Biochemist: The target is a peptidoglycan binding-like domain-containing protein from Streptomycetaceae.

Target sequence: MRDEFTALLLGQVGQHEGRDPDGTWNNRQRYSTETPGLEWSDGQPWCATFEAWAAHRAGMDALWPMTASCLTAVAWWRDHGRWSDYPVLGGPFYLGPGGGTHTGVVVAYDADTISTVEANTNDSGSAEGDGVYLKSRPRRGPGSPYGYGVPAFPEGTVSADPALGGVPAARTAAQATTPAAGAPRWPGRYLRVRTPMLHGDDVLMWQRRLAARGWSITADGWYGPASARVCRAFQQRHGLAADGVVGPATWAAAWS

Starting minibinder, 63 residues: MSAFQELIATFLLIQELKASGKISDERAEKAQKFLAKEFQKYRKGVSDEELREELREFREEFR

The predicted pose of the binder on its target:
């Protein structure tokens, strides 16, 4: 459910609201008229309506506040006992006093930041929103969220909230991290078990690094089932998806 | 890793490159609009193999 909902939201990046004849953004967009009960909201701020649209399309009407109002949405999360001070994957964040100013959906987070998909916003920090964007926002200080909703996804919750598992960094896919100074760049190939078996200097470099860190892995330059087993254990220890695939985040974690 | 997870990783990588100044805002926007269409294809049931091939071609052009 979360992956389908997230794909629906991210598929809208690059959509914009309408313009009046004088060229000004007018808040008119299809998401209002496509969401049962929210048709009246066309021409209004649409950050919450966009989320309700996506929730309706994903069959999540019972798991999401079906409202055009950020304040009403915050109240709904609180009334259902599903409010958090911490990021929740696929959950909303809310900005401003009482959470009433703006909202978006968390698609990744780490110790300091959230990565989000947001409607009725812009790429420049202007107060006037115009479209659907992927953004980064701080978790603390100016511009940080008032709080977060906790959707009751049937597959469970991934959150930094200690009461919800205390996952310090997460995403629906491998997260690229900034490597330490002198760390090699990720070579651009996902290392996985396949036929024919992957072989090369990139496999060897990763294996040698894990071996140097005390992992029980043979540095032979061949990515087989034994390498994938160690990779899954490494990923679990580093709070990554334990899929046995070395992507940019797993690569970077080896040098962190 | 599923094609969906690869799409997410690529999307977030573009955002990280933009934030670090390694690519222009215009280049990042073009890349993210392409990737948004891939999420639409994913939802329509386009195969993992086809999505991964398009991602491979995209990465080659982007490097």
């Amino acid at each position: 459910m979360r992956d389908e909902f997230t794909a629906l939201l991210l598929g809208q990046v690059g959509q914009h609201e309408g313009r009046d004849p004088d060229g000004t953004w007018n808040n008119r967009q299809r998401y209002s008229t496509e969401t049962p009960g929210l048709e009246w909201s066309d021409g209004q701020p649409w950050c919450a309506t966009f989320e309700a649209w996506a929730a309706h399309r994903a069959g999540m009407d019972a798991l999401w506040p079906m409202t055009a109002s950020c304040l009403t949405a915050v109240a709904w999360w609180r009334d259902h006992g599903r409010w958090s001070d911490y990021p929740v994957l696929g959950g909303p964040f809310y900005l401003g006093p009482g959470g009433g100013t703006h909202t978006g959906v968390v698609v990744a987070y780490d110790a300091d930041t959230i990565s989000t998909v947001e409607a009725n916003t812009n790429d420049s920090g202007s107060a006037e929103g115009d479209g659907v964007y992927l953004k980064s926002r701080p978790r603390r200080g100016p511009g940080s969220p008032y709080g977060y909703g906790v959707p009751a996804f049937p597959e469970g919750t991934v959150s930094a909230d200690p009461a919800l598992g205390g996952v310090p960094a997460a995403r629906t896919a491998a997260q690229a991290t900034t490597p330490a100074a002198g760390a090699p760049r990720w070579p651009g190939r996902y290392l996985r078990v396949r036929t024919p078996m992957l072989h090369g200097d990139d496999v060897l470099m990763w294996q040698r690094r894990l071996a140097a860190r005390g992992w029980s892995i043979t540095a032979d330059g061949w990515y087989g089932p034994a390498s994938a087993r160690v990779c899954r254990a490494f990923q679990q220890r580093h709070g990554l998806a334990a899929d046995g695939v070395v992507g940019p985040a797993t690569w970077a974690a080896a040098w962190s | 890793m599923s094609a969906f997870q690869e799409l997410i990783a690529t999307f977030l990588l573009i955002q990280e490159l933009k934030a670090s100044g390694k690519i222009s805002d215009e280049r990042a926007e073009k890349a993210q609009k392409f990737l948004a269409k891939e999420f639409q294809k994913y939802r329509k049931g386009v195969s993992d193999e086809e999505l991964r091939e398009e991602l491979r071609e995209f990465r080659e052009e982007f490097r």

Where does the binder sit?

Structural biologist: Two of its helices lie against the target's N-terminal helix and the neighbouring strands and loops. All structures and binding effects here are computed, with no experimental measurement behind them.

Biochemist: On binder helix 2, F39 rests on target A7 and L10, while R43 touches target A7 and L8 and forms a salt bridge with E4. Does F39A+R43V retain, exceed or fall short of the starting binding?

Structural biologist: It far exceeds it in the predictions and becomes the working design. A39 and V43 keep those nonpolar contacts, though the salt bridge goes. Binder Q5 gains a hydrogen bond to the target's A173 backbone, and Y42 reaches target D3. Smaller side chains may let the helices sit closer, but neither substitution can be credited alone.

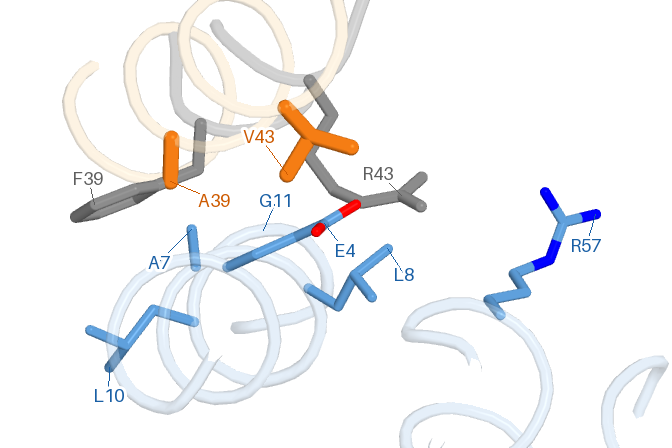
F39A+R43V beside target E4, A7, L8 and L10, with old side chains gray, new ones orange and target residues blue. Throughout, dashed lines are the polar contacts of just the one model drawn; only those that persist from model to model count as bonds in the text.

Biochemist: L12, on binder helix 1, leans against target R171. Give me a call on L12E: keep, cut or indifferent?

Structural biologist: Cut; predicted binding worsens sharply, and the binder has no reliable placement. Glutamate could in principle pair with arginine, but leucine probably serves better by covering the nonpolar part of that side chain.

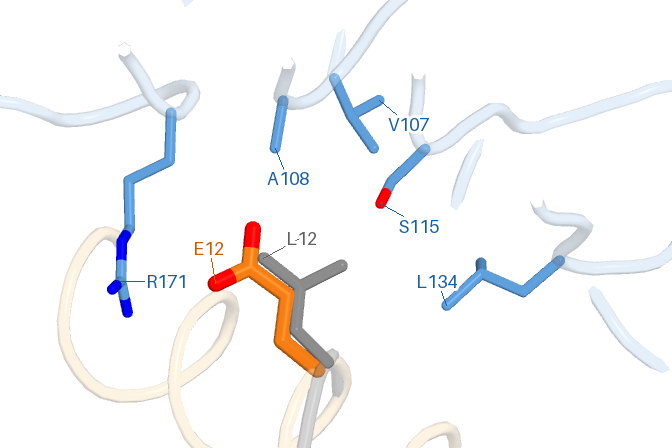
L12E laid onto the working design's pose, near target A108 and R171.

Biochemist: A36, on binder helix 2, faces target G11. Should I prioritize A36I?

Structural biologist: No; expected binding falls steeply, with no dependable pose. Glycine lets another helix approach closely, and a branched isoleucine probably needs more room than that approach leaves.

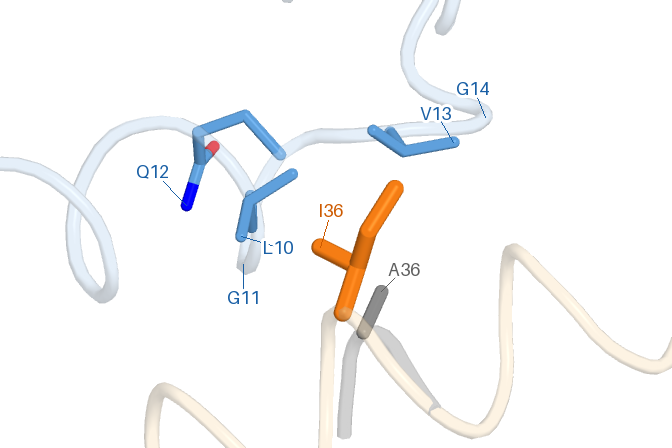
A36I overlaid on the working design's pose, beside target G11 and V13.

Biochemist: A9Q+A36L changes that same alanine facing target G11, plus binder A9, which has no steady target contact from helix 1. Does it match the working design?

Structural biologist: It falls far short in predicted binding, and its placement is uncertain. Crowding at position 36 would fit the isoleucine result, although A9Q may contribute.

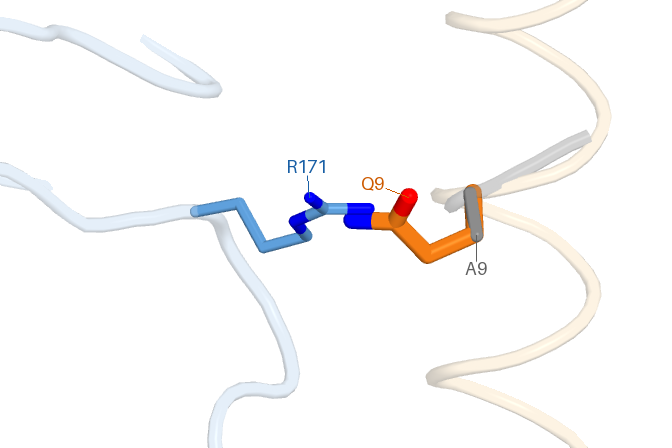
A9Q laid onto the working design's pose, near target R171.

Biochemist: Binder V43 contacts target A7 and L8. Keep or cut V43F?

Structural biologist: Cut; modelled binding is much worse. The binder adopts a different pose, with F43 against target V13, G14 and Q15. The ring may be too bulky for the place valine occupies.

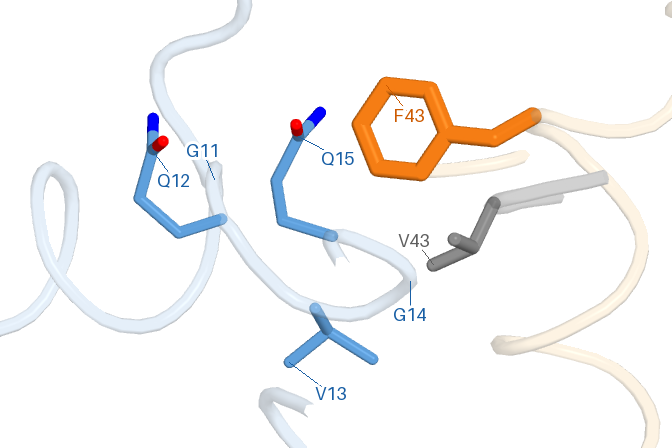
V43F near target V13, G14 and Q15, with the earlier binder laid onto the new pose.

Biochemist: Binder A39 touches target A7 and L10, and its neighbour Q40 lies against target G11, hydrogen bonding to its backbone. Is A39Y+Q40Y worth prioritizing?

Structural biologist: No; computed binding drops greatly, and no convincing pose emerges. Returning a ring to position 39 could obstruct close helix packing, but either tyrosine might be responsible.

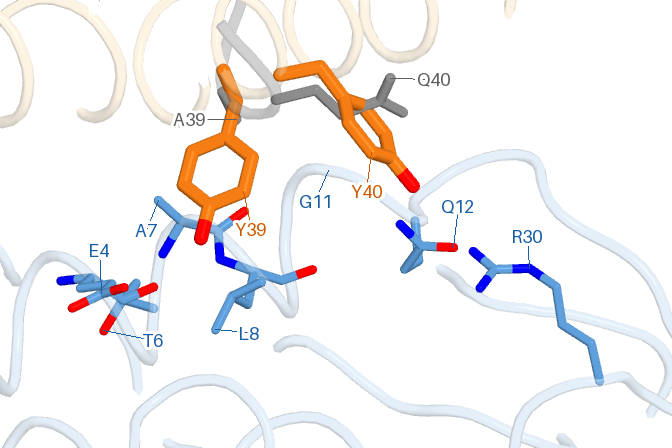
A39Y+Q40Y overlaid on the working design's pose, near target A7, L8 and G11.

Biochemist: Q40E changes only that hydrogen-bonding glutamine. Does it retain, exceed or fall short of the working design's binding?

Structural biologist: It retains about the same predicted binding, so Q40 stays. E40 still touches target G11 but cannot donate the hydrogen bond, while binder Q15 gains one to the target's K135 backbone. The original bond seems either dispensable or compensated.

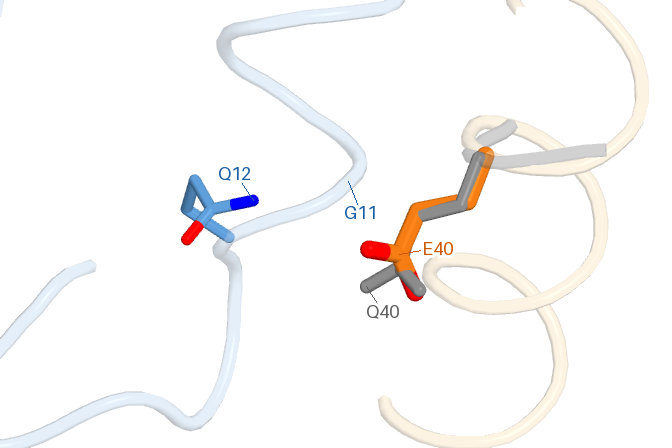
Q40E beside target G11 and Q12.

Biochemist: F11, on binder helix 1, nestles among target L10, V13 and L134. What is your call on F11Y?

Structural biologist: Cut; predicted binding is far weaker, with no trustworthy pose. Tyrosine adds only a hydroxyl, but burying that polar group among hydrophobic side chains without a partner is probably costly.

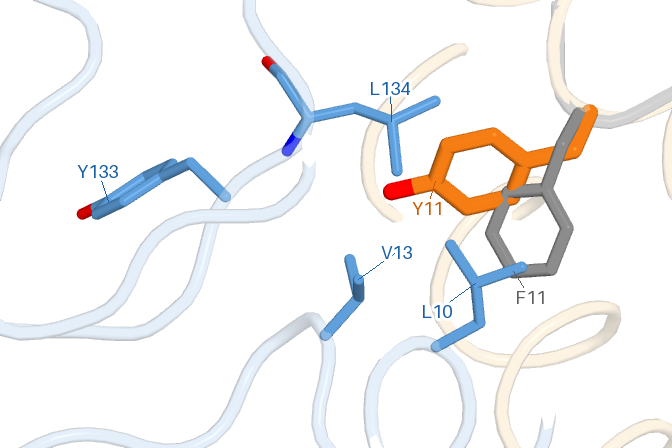
F11Y laid onto the working design's pose, among target L10, V13 and L134.

Biochemist: Early in binder helix 1, F4 spans target D3, T6, A7, T172 and A173. Should I prioritize F4I?

Structural biologist: No particular reason; modelled binding is about unchanged, and F4 stays. In a shifted pose, I4 touches only target D3 and A7. Binder Q5 loses its backbone hydrogen bond and L12 leaves target R171, but Q5 now meets target T172 and I8 meets target T6. These gains may offset the losses.

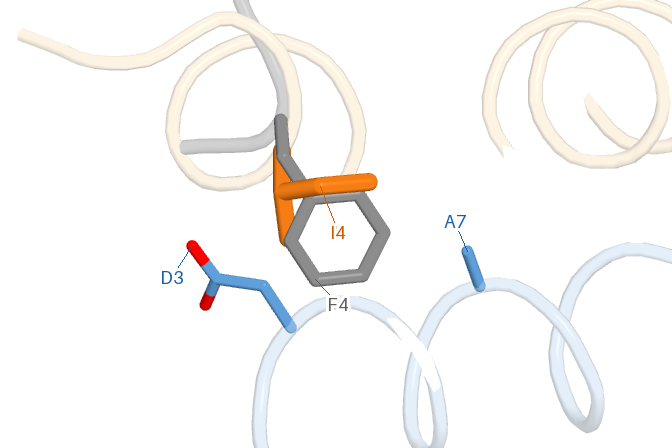
F4I near target D3 and A7, with the earlier binder laid onto the new pose.

Biochemist: I8, on binder helix 1, rests on target T172, and K33, on helix 2, grazes target G14. How does I8V+K33F compare with the working design?

Structural biologist: Its predicted binding falls far short, and it cannot be placed reliably. The shorter valine might weaken packing, or the ring might fit poorly; the pair leaves that open.

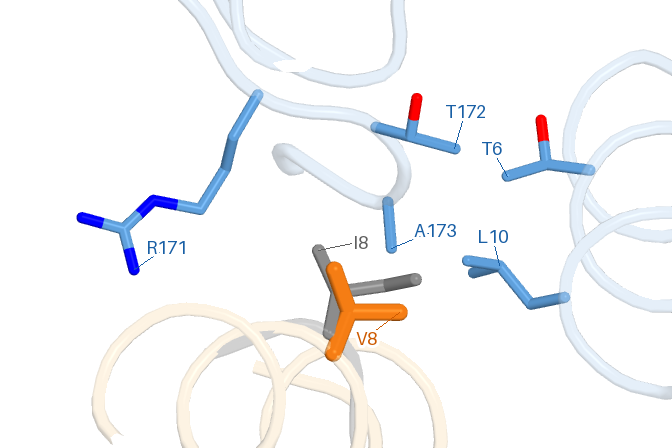
I8V overlaid on the working design's pose, near target R171 and T172.

Biochemist: Binder F4 covers the patch around target D3, A7 and T172, and Y42, on helix 2, also touches target D3 and A7. Keep or cut F4K+Y42F?

Structural biologist: Cut; expected binding worsens greatly, leaving the pose unresolved. Since isoleucine is tolerated, position 4 may need a nonpolar side chain despite the nearby aspartate. Losing the tyrosine hydroxyl could also matter.

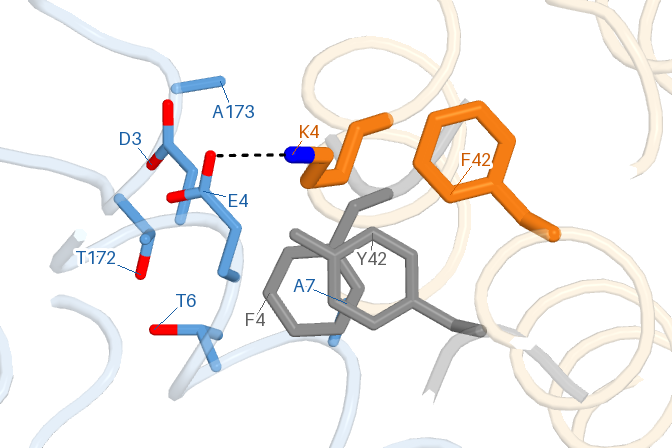
F4K+Y42F near target D3, A7 and T172.

Biochemist: Binder Q5 hydrogen bonds to the target's A173 backbone, and F11 sits against target L10, V13 and L134. Does Q5I+F11K deserve priority?

Structural biologist: No; computed binding falls heavily, without a credible pose. A charge in that hydrophobic patch is a plausible cause, consistent with F11Y, though Q5I also removes a hydrogen-bonding group.

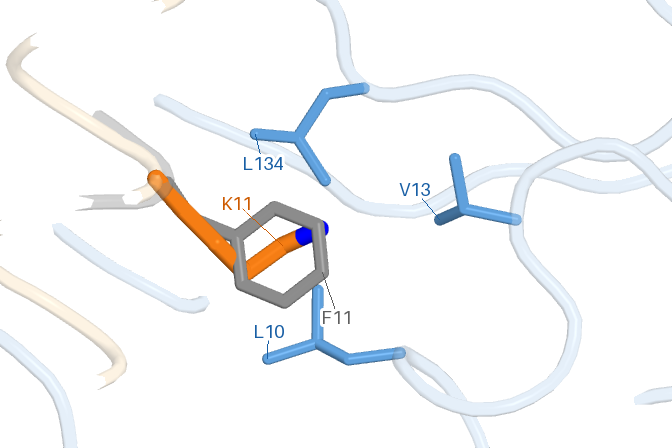
F11K laid onto the working design's pose, among target L10, V13 and L134.

Biochemist: Back to binder Q40 and its bond to the target's G11 backbone. Does Q40K retain, exceed or fall short?

Structural biologist: It roughly retains predicted binding and is not carried forward. K40 touches target G11 without the hydrogen bond, and a shift in pose moves binder I8 from target T172 to R171. With either charge tolerated, this position seems undemanding electrostatically.

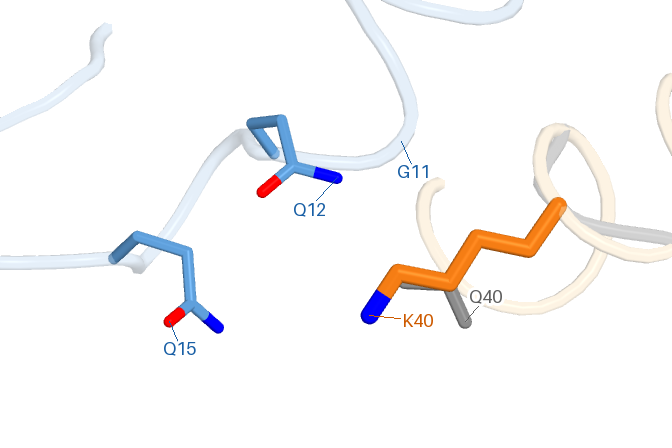
Q40K near target G11 and Q12, with the earlier binder laid onto the new pose.

Biochemist: K18, on binder helix 1, forms a salt bridge with target D123, while Q32, on helix 2, brushes target V13 and L134. Your call on K18N+Q32I?

Structural biologist: Cut; modelled binding is much poorer, and the placement is doubtful. Short, neutral asparagine cannot keep the salt bridge, which may explain the loss, but Q32I could share the blame.

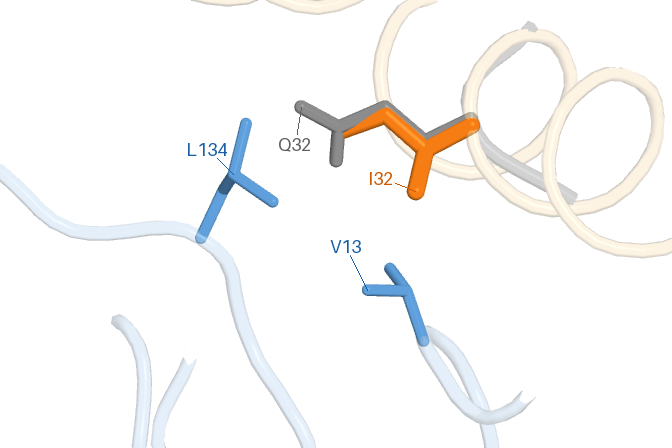
Q32I overlaid on the working design's pose, beside target V13 and L134.

Biochemist: Binder K33 only skims target G14. Should I prioritize K33L?

Structural biologist: Yes; predicted binding rises greatly, and this becomes the working design. L33 lightly touches target V13 and G14, and the pose shifts. Binder Q5 trades target A173, hydrogen bond included, for T172 and Q175; binder I8 gains target R171, and F4 loses target A7. Leucine's own faint contacts hardly explain the gain. It may stabilize its helix or favor the new seating.

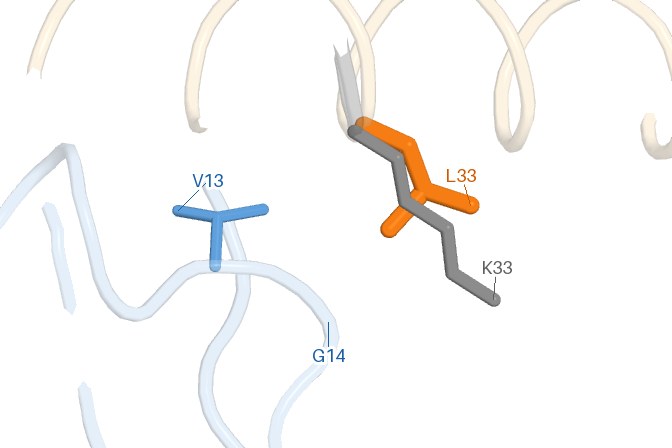
K33L beside target V13 and G14.

Biochemist: Binder Q5 now meets target T172 and Q175, and K18 pairs with target D123 while hydrogen bonding to the L134 backbone. How does Q5S+K18N compare with the working design?

Structural biologist: It falls far short in expected binding, with no well-defined pose. Both variants containing K18N fare badly, which suggests the lysine matters, but neither isolates it, and serine also shortens the reach of position 5.

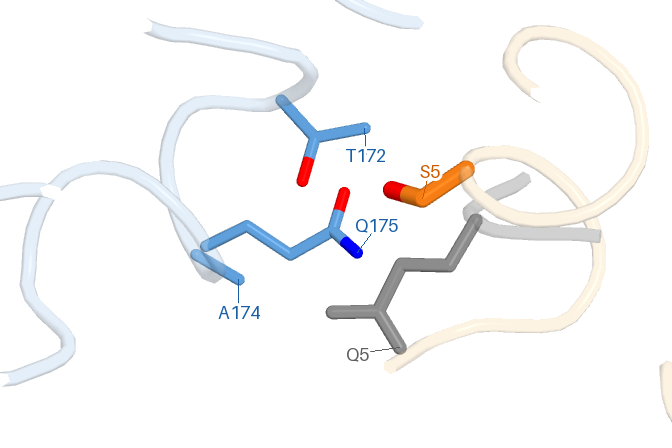
Q5S laid onto the working design's pose, near target T172 and Q175.

Biochemist: L7, on binder helix 1, makes glancing contact with target A7 and L10. Keep, cut or indifferent on L7W?

Structural biologist: Cut; predicted binding worsens sharply, and no reliable arrangement appears. Light contact need not mean spare room: tryptophan may crowd the target or the binder's own helices.

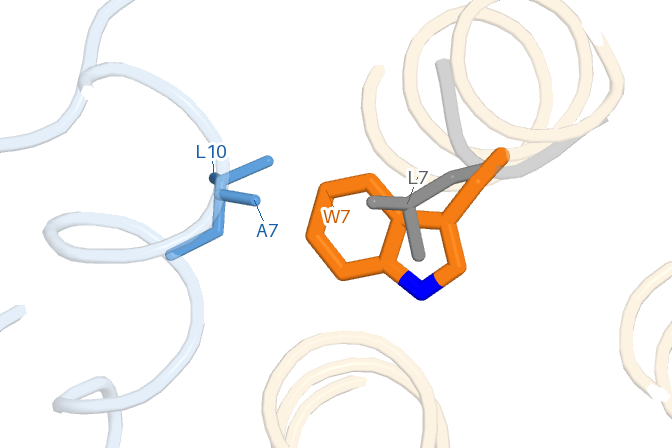
L7W overlaid on the working design's pose, near target A7 and L10.

Biochemist: Which design ranks best overall?

Structural biologist: The one carrying F39A+R43V+K33L. Its interface is confidently modelled, and its predicted binding is far better than the starting design's.

Its sequence: MSAFQELIATFLLIQELKASGKISDERAEKAQLFLAKEAQKYVKGVSDEELREELREFREEFR

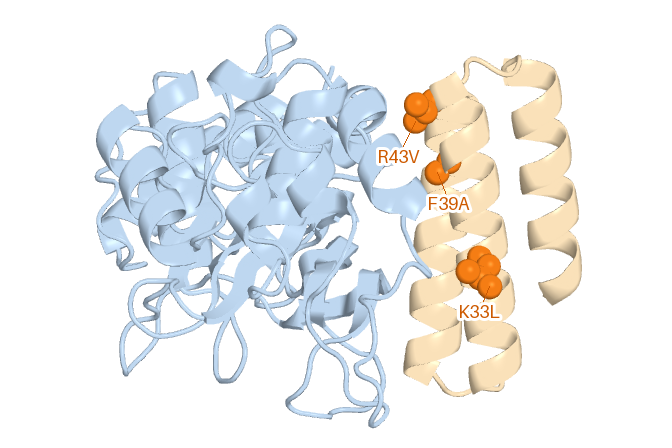
The whole final complex, with the target pale blue, the binder pale orange and the side chains changed by K33L, F39A and R43V as orange spheres.

Biochemist: So what does this target want from a binder?

Structural biologist: On binder helix 1, the predictions favor hydrophobic contacts: F11 against target L10, V107 and L134, and L12 against target A108 and R171. Position 4 accepts phenylalanine or isoleucine. They also support keeping binder Q5 and I8 near target T172, and K18 paired with target D123, though that evidence comes from paired substitutions.

On binder helix 2, they favor small side chains along the target's N-terminal helix: A36 opposite target G11, and A39 together with V43 around target A7. Leucine is preferred at binder position 33, while 40 accepts glutamine, glutamate or lysine. They argue against polar groups at 11, a negative charge at 12, and added bulk at 7, 36, 43 and probably 39.